# Fitting a nanobody to an ArsR-type helical surface

How does a protein grip a surface where charged and oily side chains sit side by side? Covering hydrocarbon is usually favorable, but a charge taken out of water needs a partner. That is the problem posed by this site on an HTH arsR-type domain-containing protein from Candidatus Lokiarchaeota archaeon.

Target sequence: MNHKEEEYNVEDLLGSRARVKILKVLAYEGELNISSIIKKANLNHKNALKHLQFLKKVNLVQQKNFGRIKIFRYKKENVKAKSFKHFLEIWENL

Starting nanobody: QVQLVESGGGLVQPGGSLRLSCVASGFTRSSGATNWFRQAPGKEREFVAGVLTSDGTAYYADSVKGRFTVSRDDAKNTVYLQMNSLKPEDTGVYYCKRRPYIDSPPLWGQGTQVTVSS

This is the structural model for those sequences.
């Protein structure tokens, strides 16, 4: 049986403080390697990787591999990702 | 070293127009927004209009929709507020506000006076 990609509501996306920090950092920076994400979000490697895998699964983040280097890109072309970035930029700057 | 400077205020009759400028220096290109606020004597600062750094999306307070337009010139690091059909209630000091980077304290300009009197 094939299952479509995991469905989620906004509360599923935003239900973790750590995940929201990663989303904010990537939405503002565009793309970062894992070390930069860990530093900017103040997370450990395992915790950051867990949330990044979720964000990949729901199509908000793309992982790019260059040999051993992993780069994570905010998928601004995705309508949900674009909407969240707009919300963030308006809300955090009023 | 970062700075915001407003200009373009003045005295104008009701129905008139003014164009305000907000020049940013020391900012790098980043996500975020530049927002215009105004403050009338004896009142709190209120949001007027804003524009996103990333794609130029503009948004407005209901009281100014259709009369004011926000635009930007990225080459000059400048955001403009075109104010048309001005009313006496638009009188106040106009400020631009921007954060230099994510989660930083906001930076305010010094303000520019707009006076609409009949």
């Amino acid at each position: 049986m094939n299952h479509k990609e995991e469905e989620y509501n906004v509360e599923d996306l935003l239900g973790s403080r750590a995940r929201v920090k990663i989303l904010k950092v990537l939405a503002y920076e565009g793309e970062l390697n894992i070390s930069s994400i860990i530093k900017k979000a103040n997370l450990n490697h395992k915790n950051a990787l867990k949330h990044l895998q979720f964000l990949k699964k729901v199509n908000l983040v793309q992982q790019k591999n260059f040999g051993r280097i992993k780069i994570f890109r905010y998928k601004k072309e995705n309508v949900k990702a674009k909407s969240f970035k707009h919300f963030l930029e308006i809300w955090e700057n009023l | 070293q970062v700075q915001l400077v407003e200009s373009g205020g003045g005295l104008v009759q009701p129905g008139g127009s003014l164009r305000l400028s907000c020049v940013a220096s020391g900012f790098t290109r980043s996500s975020g927004a530049t927002n215009w606020f105004r403050q009338a004597p004896g009142k709190e600062r209120e949001f007027v209009a804003g524009v996103l750094t990333s794609d130029g999306t503009a948004y407005y307070a209901d009281s100014v929709k259709g009369r004011f337009t926000v635009s930007r010139d990225d080459a000059k690091n400048t955001v403009y507020l075109q104010m048309n059909s001005l009313k006496p209630e638009d009188t106040g000091v106009y400020y631009c506000k921007r954060r230099p980077y994510i989660d930083s304290p906001p930076l305010w300009g010094q303000g520019t006076q707009v006076t609409v009197s009949s």

One target helix presents Lys24, Val25 and Tyr28. A second stretch runs from Lys82 past His86, Glu89 and Ile90 to the final residue, Leu94. The nanobody meets them mainly with its three binding loops, CDR1, CDR2 and CDR3. Numbering is sequential along each chain, with no antibody scheme applied.

Every structure here, and every gain, loss or tie, is a computed estimate rather than a measurement. Each variant mutates the template, the best nanobody so far, and is compared with it.

## 1. Positions 33 and 52

What do Ala33→Leu and Leu52→Thr do together? In CDR1, Ala33 rests against the target's Asn93, while Leu52 in CDR2 lies on its His86 and Glu89.

The variant ranks far lower, and cannot be placed reliably on the target. Leucine may crowd a small space, or threonine may cover too little; the pair does not tell us which.

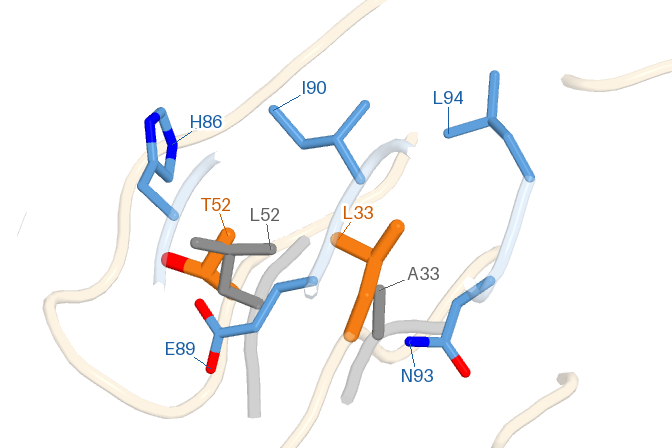
Ala33→Leu and Leu52→Thr near target His86, Glu89 and Asn93, with old side chains gray, new ones orange and target residues blue. Each close-up shows one of several predicted models, with close polar atoms joined by dashes; the text follows the consensus of the predictions, so the two can differ.

## 2. Position 55

What about Asp55→Trp? This CDR2 aspartate forms a hydrogen bond with the target's His86.

Predicted binding is far worse, with no dependable model of the complex. Tryptophan gives up a compact, negative hydrogen-bond acceptor, which probably suits this histidine and the lysines nearby.

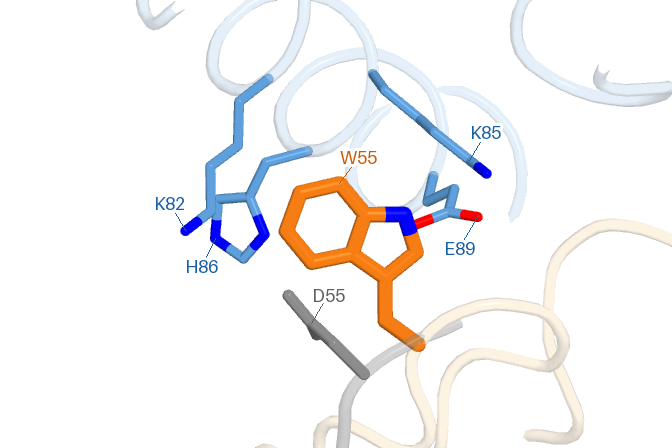
Asp55→Trp beside target Lys82, Lys85, His86 and Glu89.

## 3. Positions 59 and 102

How does Tyr59→Val fare alongside Ile102→Glu? Tyr59 in CDR2 covers the target's Ile90, and Ile102 in CDR3 touches its Lys24 and Tyr28.

This pair ranks far lower, and its docking is uncertain. Both mutations plausibly weaken nonpolar contacts, one by shrinking and one by adding charge, but neither can be singled out.

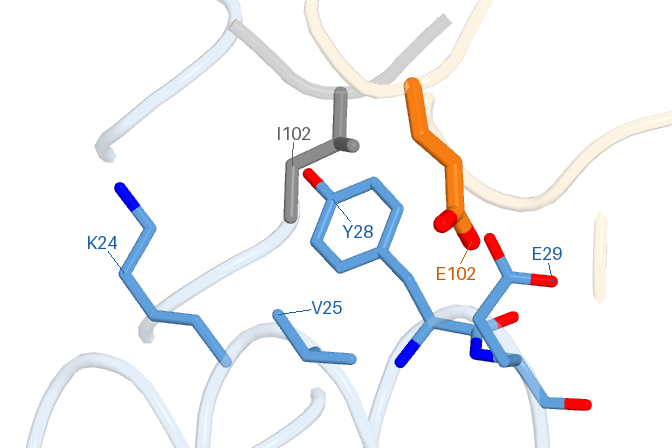
Ile102→Glu near target Lys24, Val25, Tyr28 and Glu29, with the variant laid onto the template's pose.

## 4. Positions 29 and 102

What follows from Arg29→Phe with Ile102→Val? Arg29 in CDR1 has no lasting target contact, whereas Ile102 meets the target's Lys24 and Tyr28.

The ranking is essentially unchanged, so the template stays. Phe29 finds no steady partner, and Val102 keeps both contacts, apparently supplying enough hydrocarbon despite being one carbon smaller.

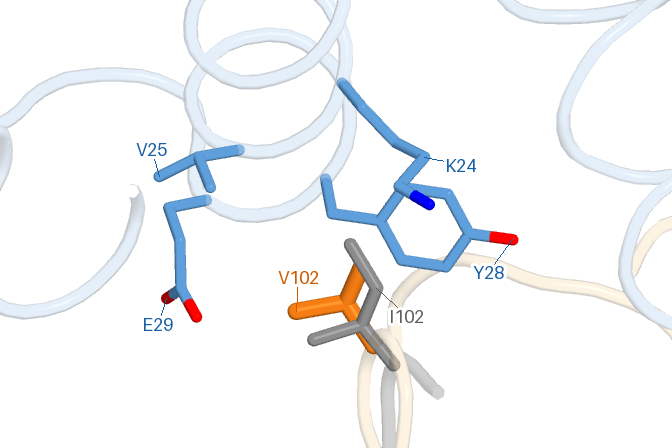
Ile102→Val near target Lys24, Val25, Tyr28 and Glu29.

## 5. Position 102

Does shape matter in Ile102→Leu? The isoleucine touching the target's Lys24 and Tyr28 gives way to an isomer that branches farther from the backbone.

This variant is predicted to bind better and becomes the template. Leu102 keeps both contacts and adds the target's Val25. Moving the branch outward likely lets it cover more of this nonpolar patch.

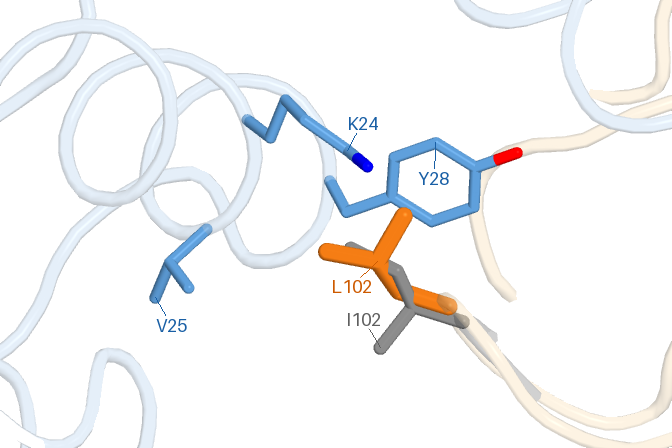
Ile102→Leu with target Lys24, Val25 and Tyr28.

## 6. Position 52

What happens with Leu52→Trp? A double ring replaces the leucine lying against the target's His86 and Glu89.

The design ranks far lower, and no convincing binding arrangement emerges. The space against the helix may be too tight for so large and rigid a group.

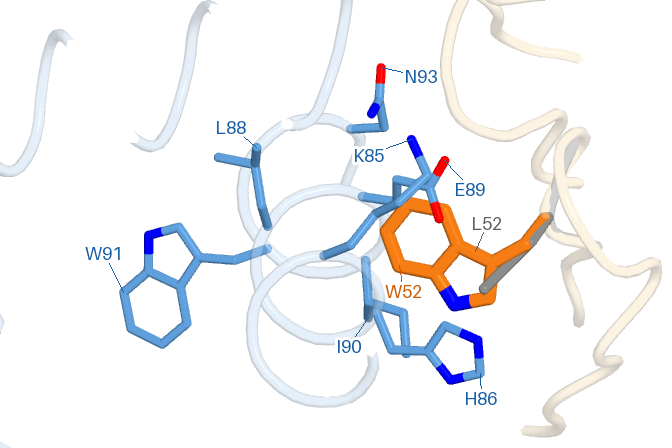
Leu52→Trp near target His86, Glu89 and Ile90, with the variant laid onto the template's pose.

## 7. Positions 31 and 54

How does the site respond to Ser31→Asp and Ser54→Glu? Ser31 in CDR1 touches the target's Tyr28 and Glu89, and hydrogen-bonds to its Lys85 and Tyr28 backbone. Ser54 in CDR2 hydrogen-bonds to that same Glu89.

Together they are expected to reduce affinity sharply. Asp31 forms a salt bridge with the target's Lys85, but both new acids sit near Glu89, where repulsion probably outweighs that gain. The nanobody's Arg99 gains a bond to target Asn93, yet CDR3 loses its hold on target Lys24 and Val25.

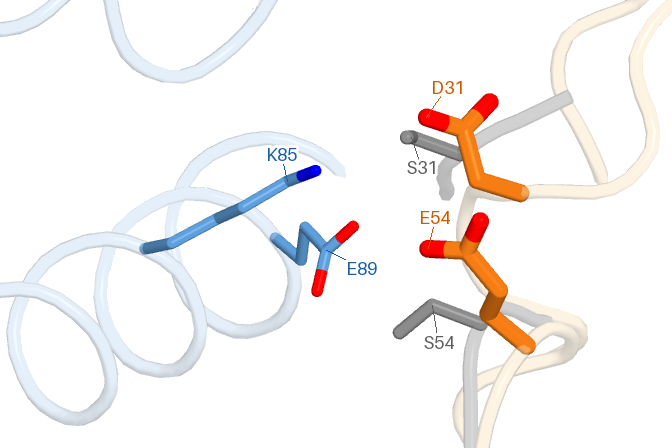
Ser31→Asp and Ser54→Glu near target Lys85 and Glu89, with the template laid onto the new pose.

## 8. Position 97

Where does Lys97→Asn lead? This CDR3 lysine donates a hydrogen bond to the backbone of the target's Leu94.

The variant falls far lower in rank, with no trustworthy placement. Asparagine can also donate hydrogen bonds, but it probably lacks the reach, and it has no positive charge to offer the target's chain end.

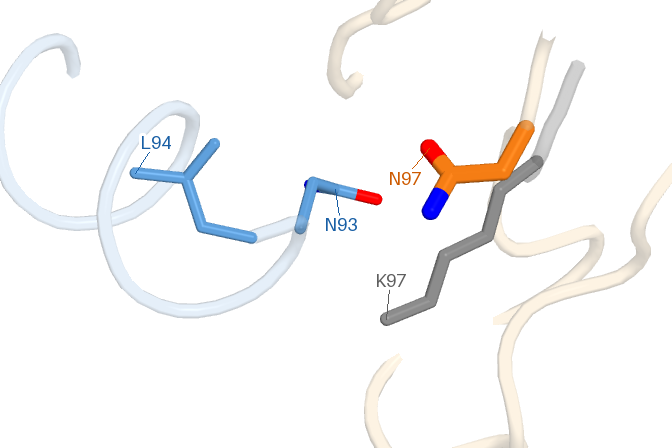
Lys97→Asn near target Asn93 and Leu94.

## 9. Position 31

What does Ser31→Ile do? Besides touching the target's Tyr28 and Glu89, the serine hydrogen-bonds to its Lys85 and Tyr28 backbone.

It is predicted to bind worse. Ile31 retains only the contact with Tyr28. The nanobody's Gly32, Ala33 and Arg99 also lose contacts, although Arg99 picks up target Asn93. A small hydroxyl-bearing residue seems to seat this loop better.

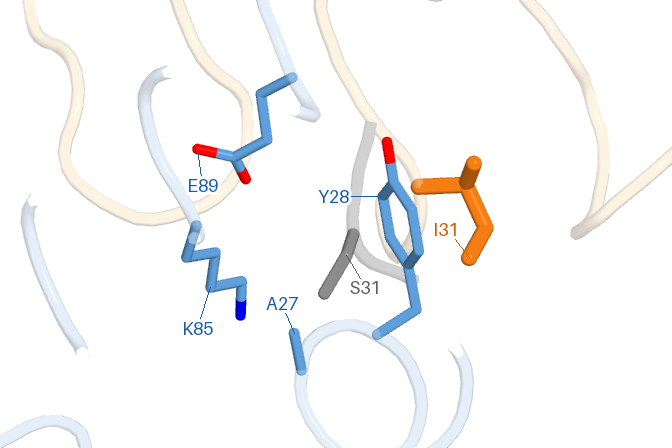
Ser31→Ile among target Ala27, Tyr28, Lys85 and Glu89.

## 10. Position 32

What comes of Gly32→Phe? This CDR1 glycine has no side chain, and bonds to the target's Glu89 through its backbone.

The result ranks lower. Phe32 reaches the target's Tyr28, but the backbone bond disappears, Ser31 loses that tyrosine, and Ala33 leaves target Asn93. The ring appears to gain one contact by displacing its neighbors.

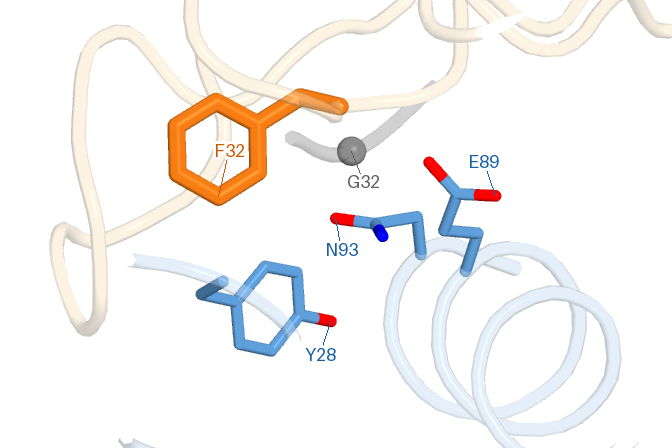
Gly32→Phe near target Tyr28, Glu89 and Asn93.

## 11. Position 52

How does Leu52→Phe compare? A single ring now replaces the leucine against the target's His86 and Glu89.

Binding is predicted to be far worse, and the complex cannot be modelled with confidence. As with tryptophan, a flat aromatic group seems a poor fit for this space.

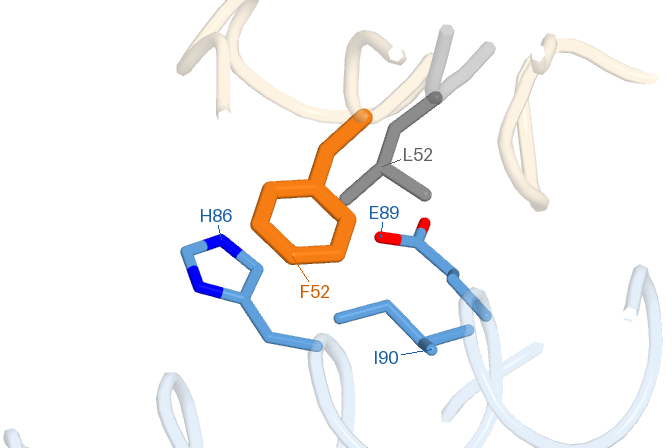
Leu52→Phe beside target His86, Glu89 and Ile90.

## 12. Position 32

And Gly32→His? A polar ring goes where the glycine backbone bonds to the target's Glu89.

This mutation is expected to reduce affinity. His32 only grazes the target's Asn93, and Ser31 and Ala33 lose the same contacts as with phenylalanine, though Arg99 gains a bond to Asn93. Two different rings disturb the loop alike, suggesting that it needs glycine's small size or flexibility.

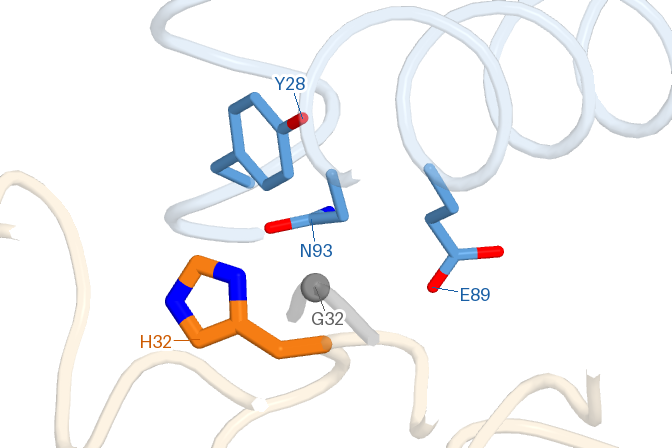
Gly32→His near target Tyr28, Glu89 and Asn93.

## 13. Positions 29 and 102

What is the effect of Arg29→Ser with Leu102→Met? Arg29 has no steady partner, while Leu102 touches the target's Lys24, Val25 and Tyr28.

The pair ranks higher, and both mutations enter the template. Ser29 makes no lasting contact and Met102 keeps the same three, so the contacts do not explain the gain. Flexible methionine may fit more closely, but removing the arginine could also matter.

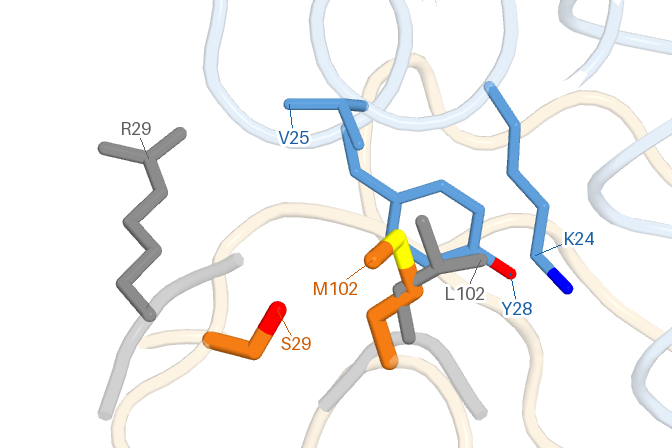
Leu102→Met and Arg29→Ser, with target Lys24, Val25 and Tyr28.

## 14. Position 52

What does Leu52→Val change? The side chain against the target's His86 and Glu89 stays aliphatic but shortens.

The variant is predicted to bind worse. Val52 touches the target's Glu89 and Ile90 but loses His86, against which the nanobody's Asp55 now rests. Taken with the aromatic variants, this suggests that leucine balances reach and bulk.

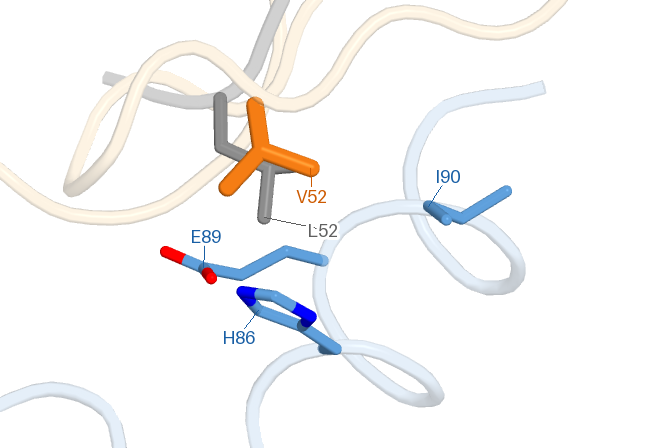
Leu52→Val beside target His86, Glu89 and Ile90.

## 15. Position 54

What happens on making Ser54→Phe? The serine's hydroxyl hydrogen-bonds to the target's Glu89.

The mutation is expected to enhance affinity and joins the template. Phe54 lies against the target's Lys85 and His86, where a ring can cover lysine's hydrocarbon stem and the histidine. Elsewhere, Ser31 bonds to target Glu89, Leu52 reaches target Ile90, and Asp55 forms a salt bridge with target Lys82. These gains evidently outweigh the serine's bond and the lost packing of Phe37 and Thr57 against target Leu94 and His86, respectively.

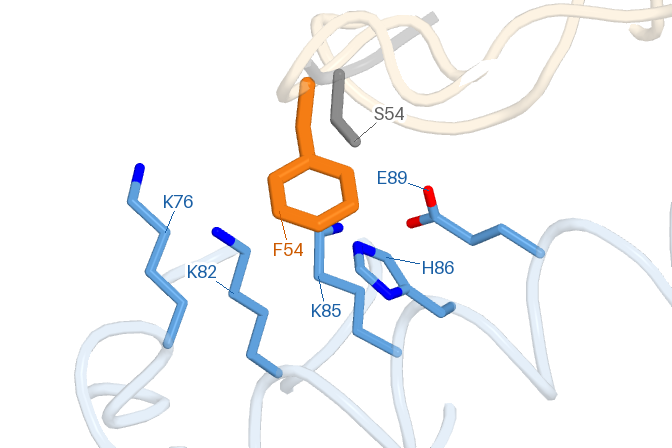
Ser54→Phe near target Lys82, Lys85, His86 and Glu89.

## 16. Positions 34 and 58

What about Thr34→Met in CDR1 with Ala58→Pro in CDR2? Neither original residue touches the target consistently.

This variant ranks far lower. The replacements make no steady contact either, yet Asp55 loses its salt bridge to target Lys82, and Thr57 its hydrogen bond to target His86. The effect is presumably indirect, through the shape of the loops.

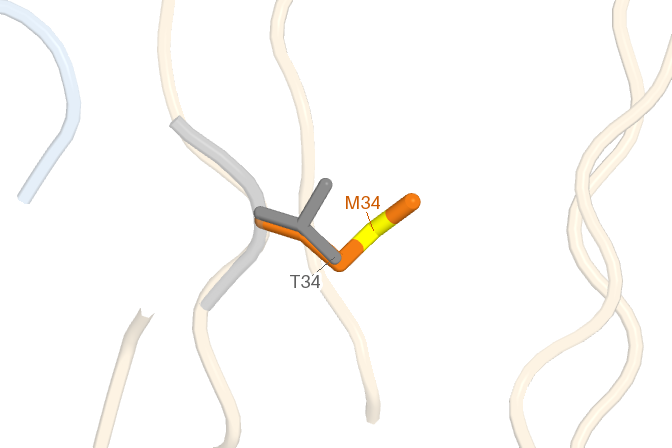
Thr34→Met, with no target residue close enough to draw.

## 17. Position 58

What does Ala58→Pro do alone? Again, the alanine has no regular partner on the target.

Predicted binding is about the same, and the template keeps alanine. Pro58 also makes no steady contact. The previous drop therefore points to Met34, alone or in combination with the proline.

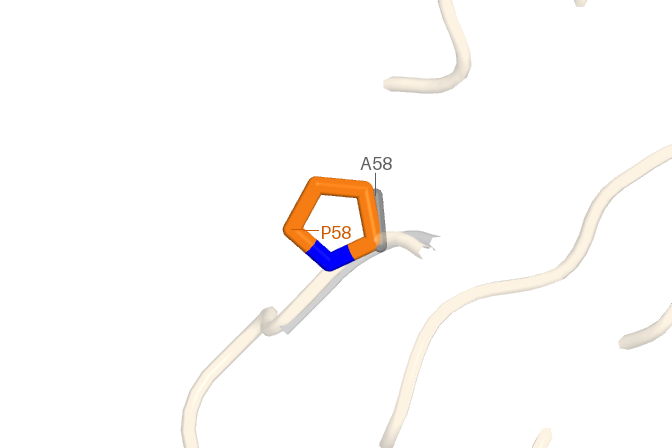
Ala58→Pro, with no target residue close enough to draw.

## 18. Positions 54 and 103

How do Phe54→Ser and Asp103→Gly fare? Phe54 covers the target's Lys85 and His86. Asp103 in CDR3 pairs with the target's Lys24, but also sits near its like-charged Glu92.

The design ranks far lower, leaving the template in place. Ser54 regains its bond to target Glu89, the three neighboring contacts gained with phenylalanine vanish, and Gly103 holds nothing steadily. Variant 15 suggests that losing the ring accounts for some of the drop; the lost Lys24 salt bridge may add to it.

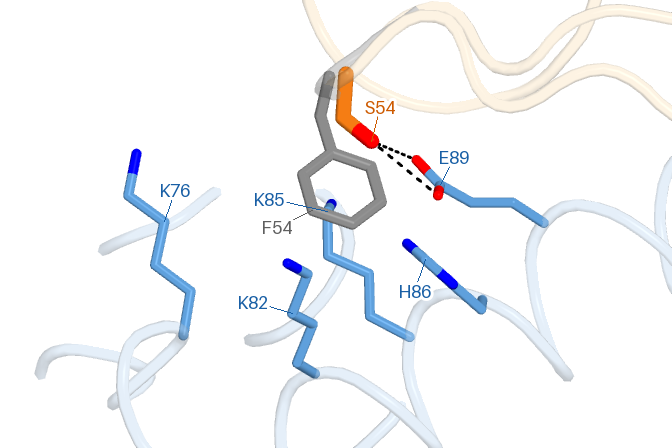
Phe54→Ser near target Lys82, Lys85, His86 and Glu89.

## What this target asks of a binder

The best design is variant 15, which differs from the start by Arg29→Ser, Ser54→Phe and Ile102→Met. It ranks far higher than the starting nanobody, and its predicted interface carries moderate confidence.

Final nanobody: QVQLVESGGGLVQPGGSLRLSCVASGFTSSSGATNWFRQAPGKEREFVAGVLTFDGTAYYADSVKGRFTVSRDDAKNTVYLQMNSLKPEDTGVYYCKRRPYMDSPPLWGQGTQVTVSS

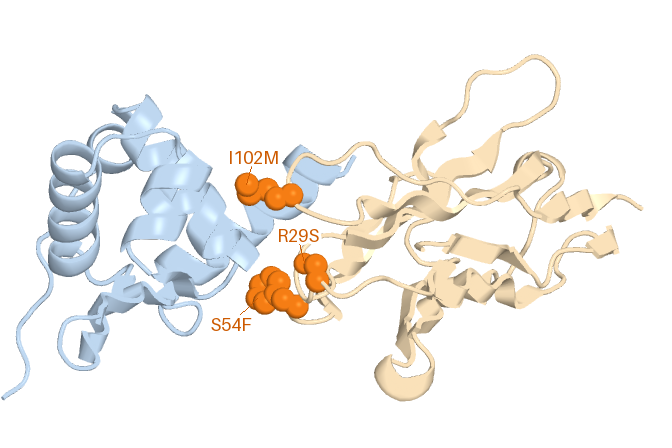
The final complex, with the target pale blue, the nanobody pale orange and side chains that differ from the start as orange spheres.

The predictions favor nonpolar side chains matched to each spot: leucine or methionine at nanobody position 102 for the target's Lys24, Val25 and Tyr28, phenylalanine at 54 for its Lys85 and His86, and leucine at 52 for its His86, Glu89 and Ile90.

They also favor keeping the nanobody's small Ser31 and Gly32 near target Glu89, acidic Asp55 beside target Lys82 and His86, and long, positive Lys97 at the target's chain end. Ala33, Thr34, Tyr59 and Asp103 seem worth retaining, though each is changed only in a pair.

What the predictions disfavor is a ring at nanobody position 32 or 52, a shorter side chain at 52 or 97, a bulky hydrophobe at 31 or 55, and a pair of new acids beside the target's Glu89.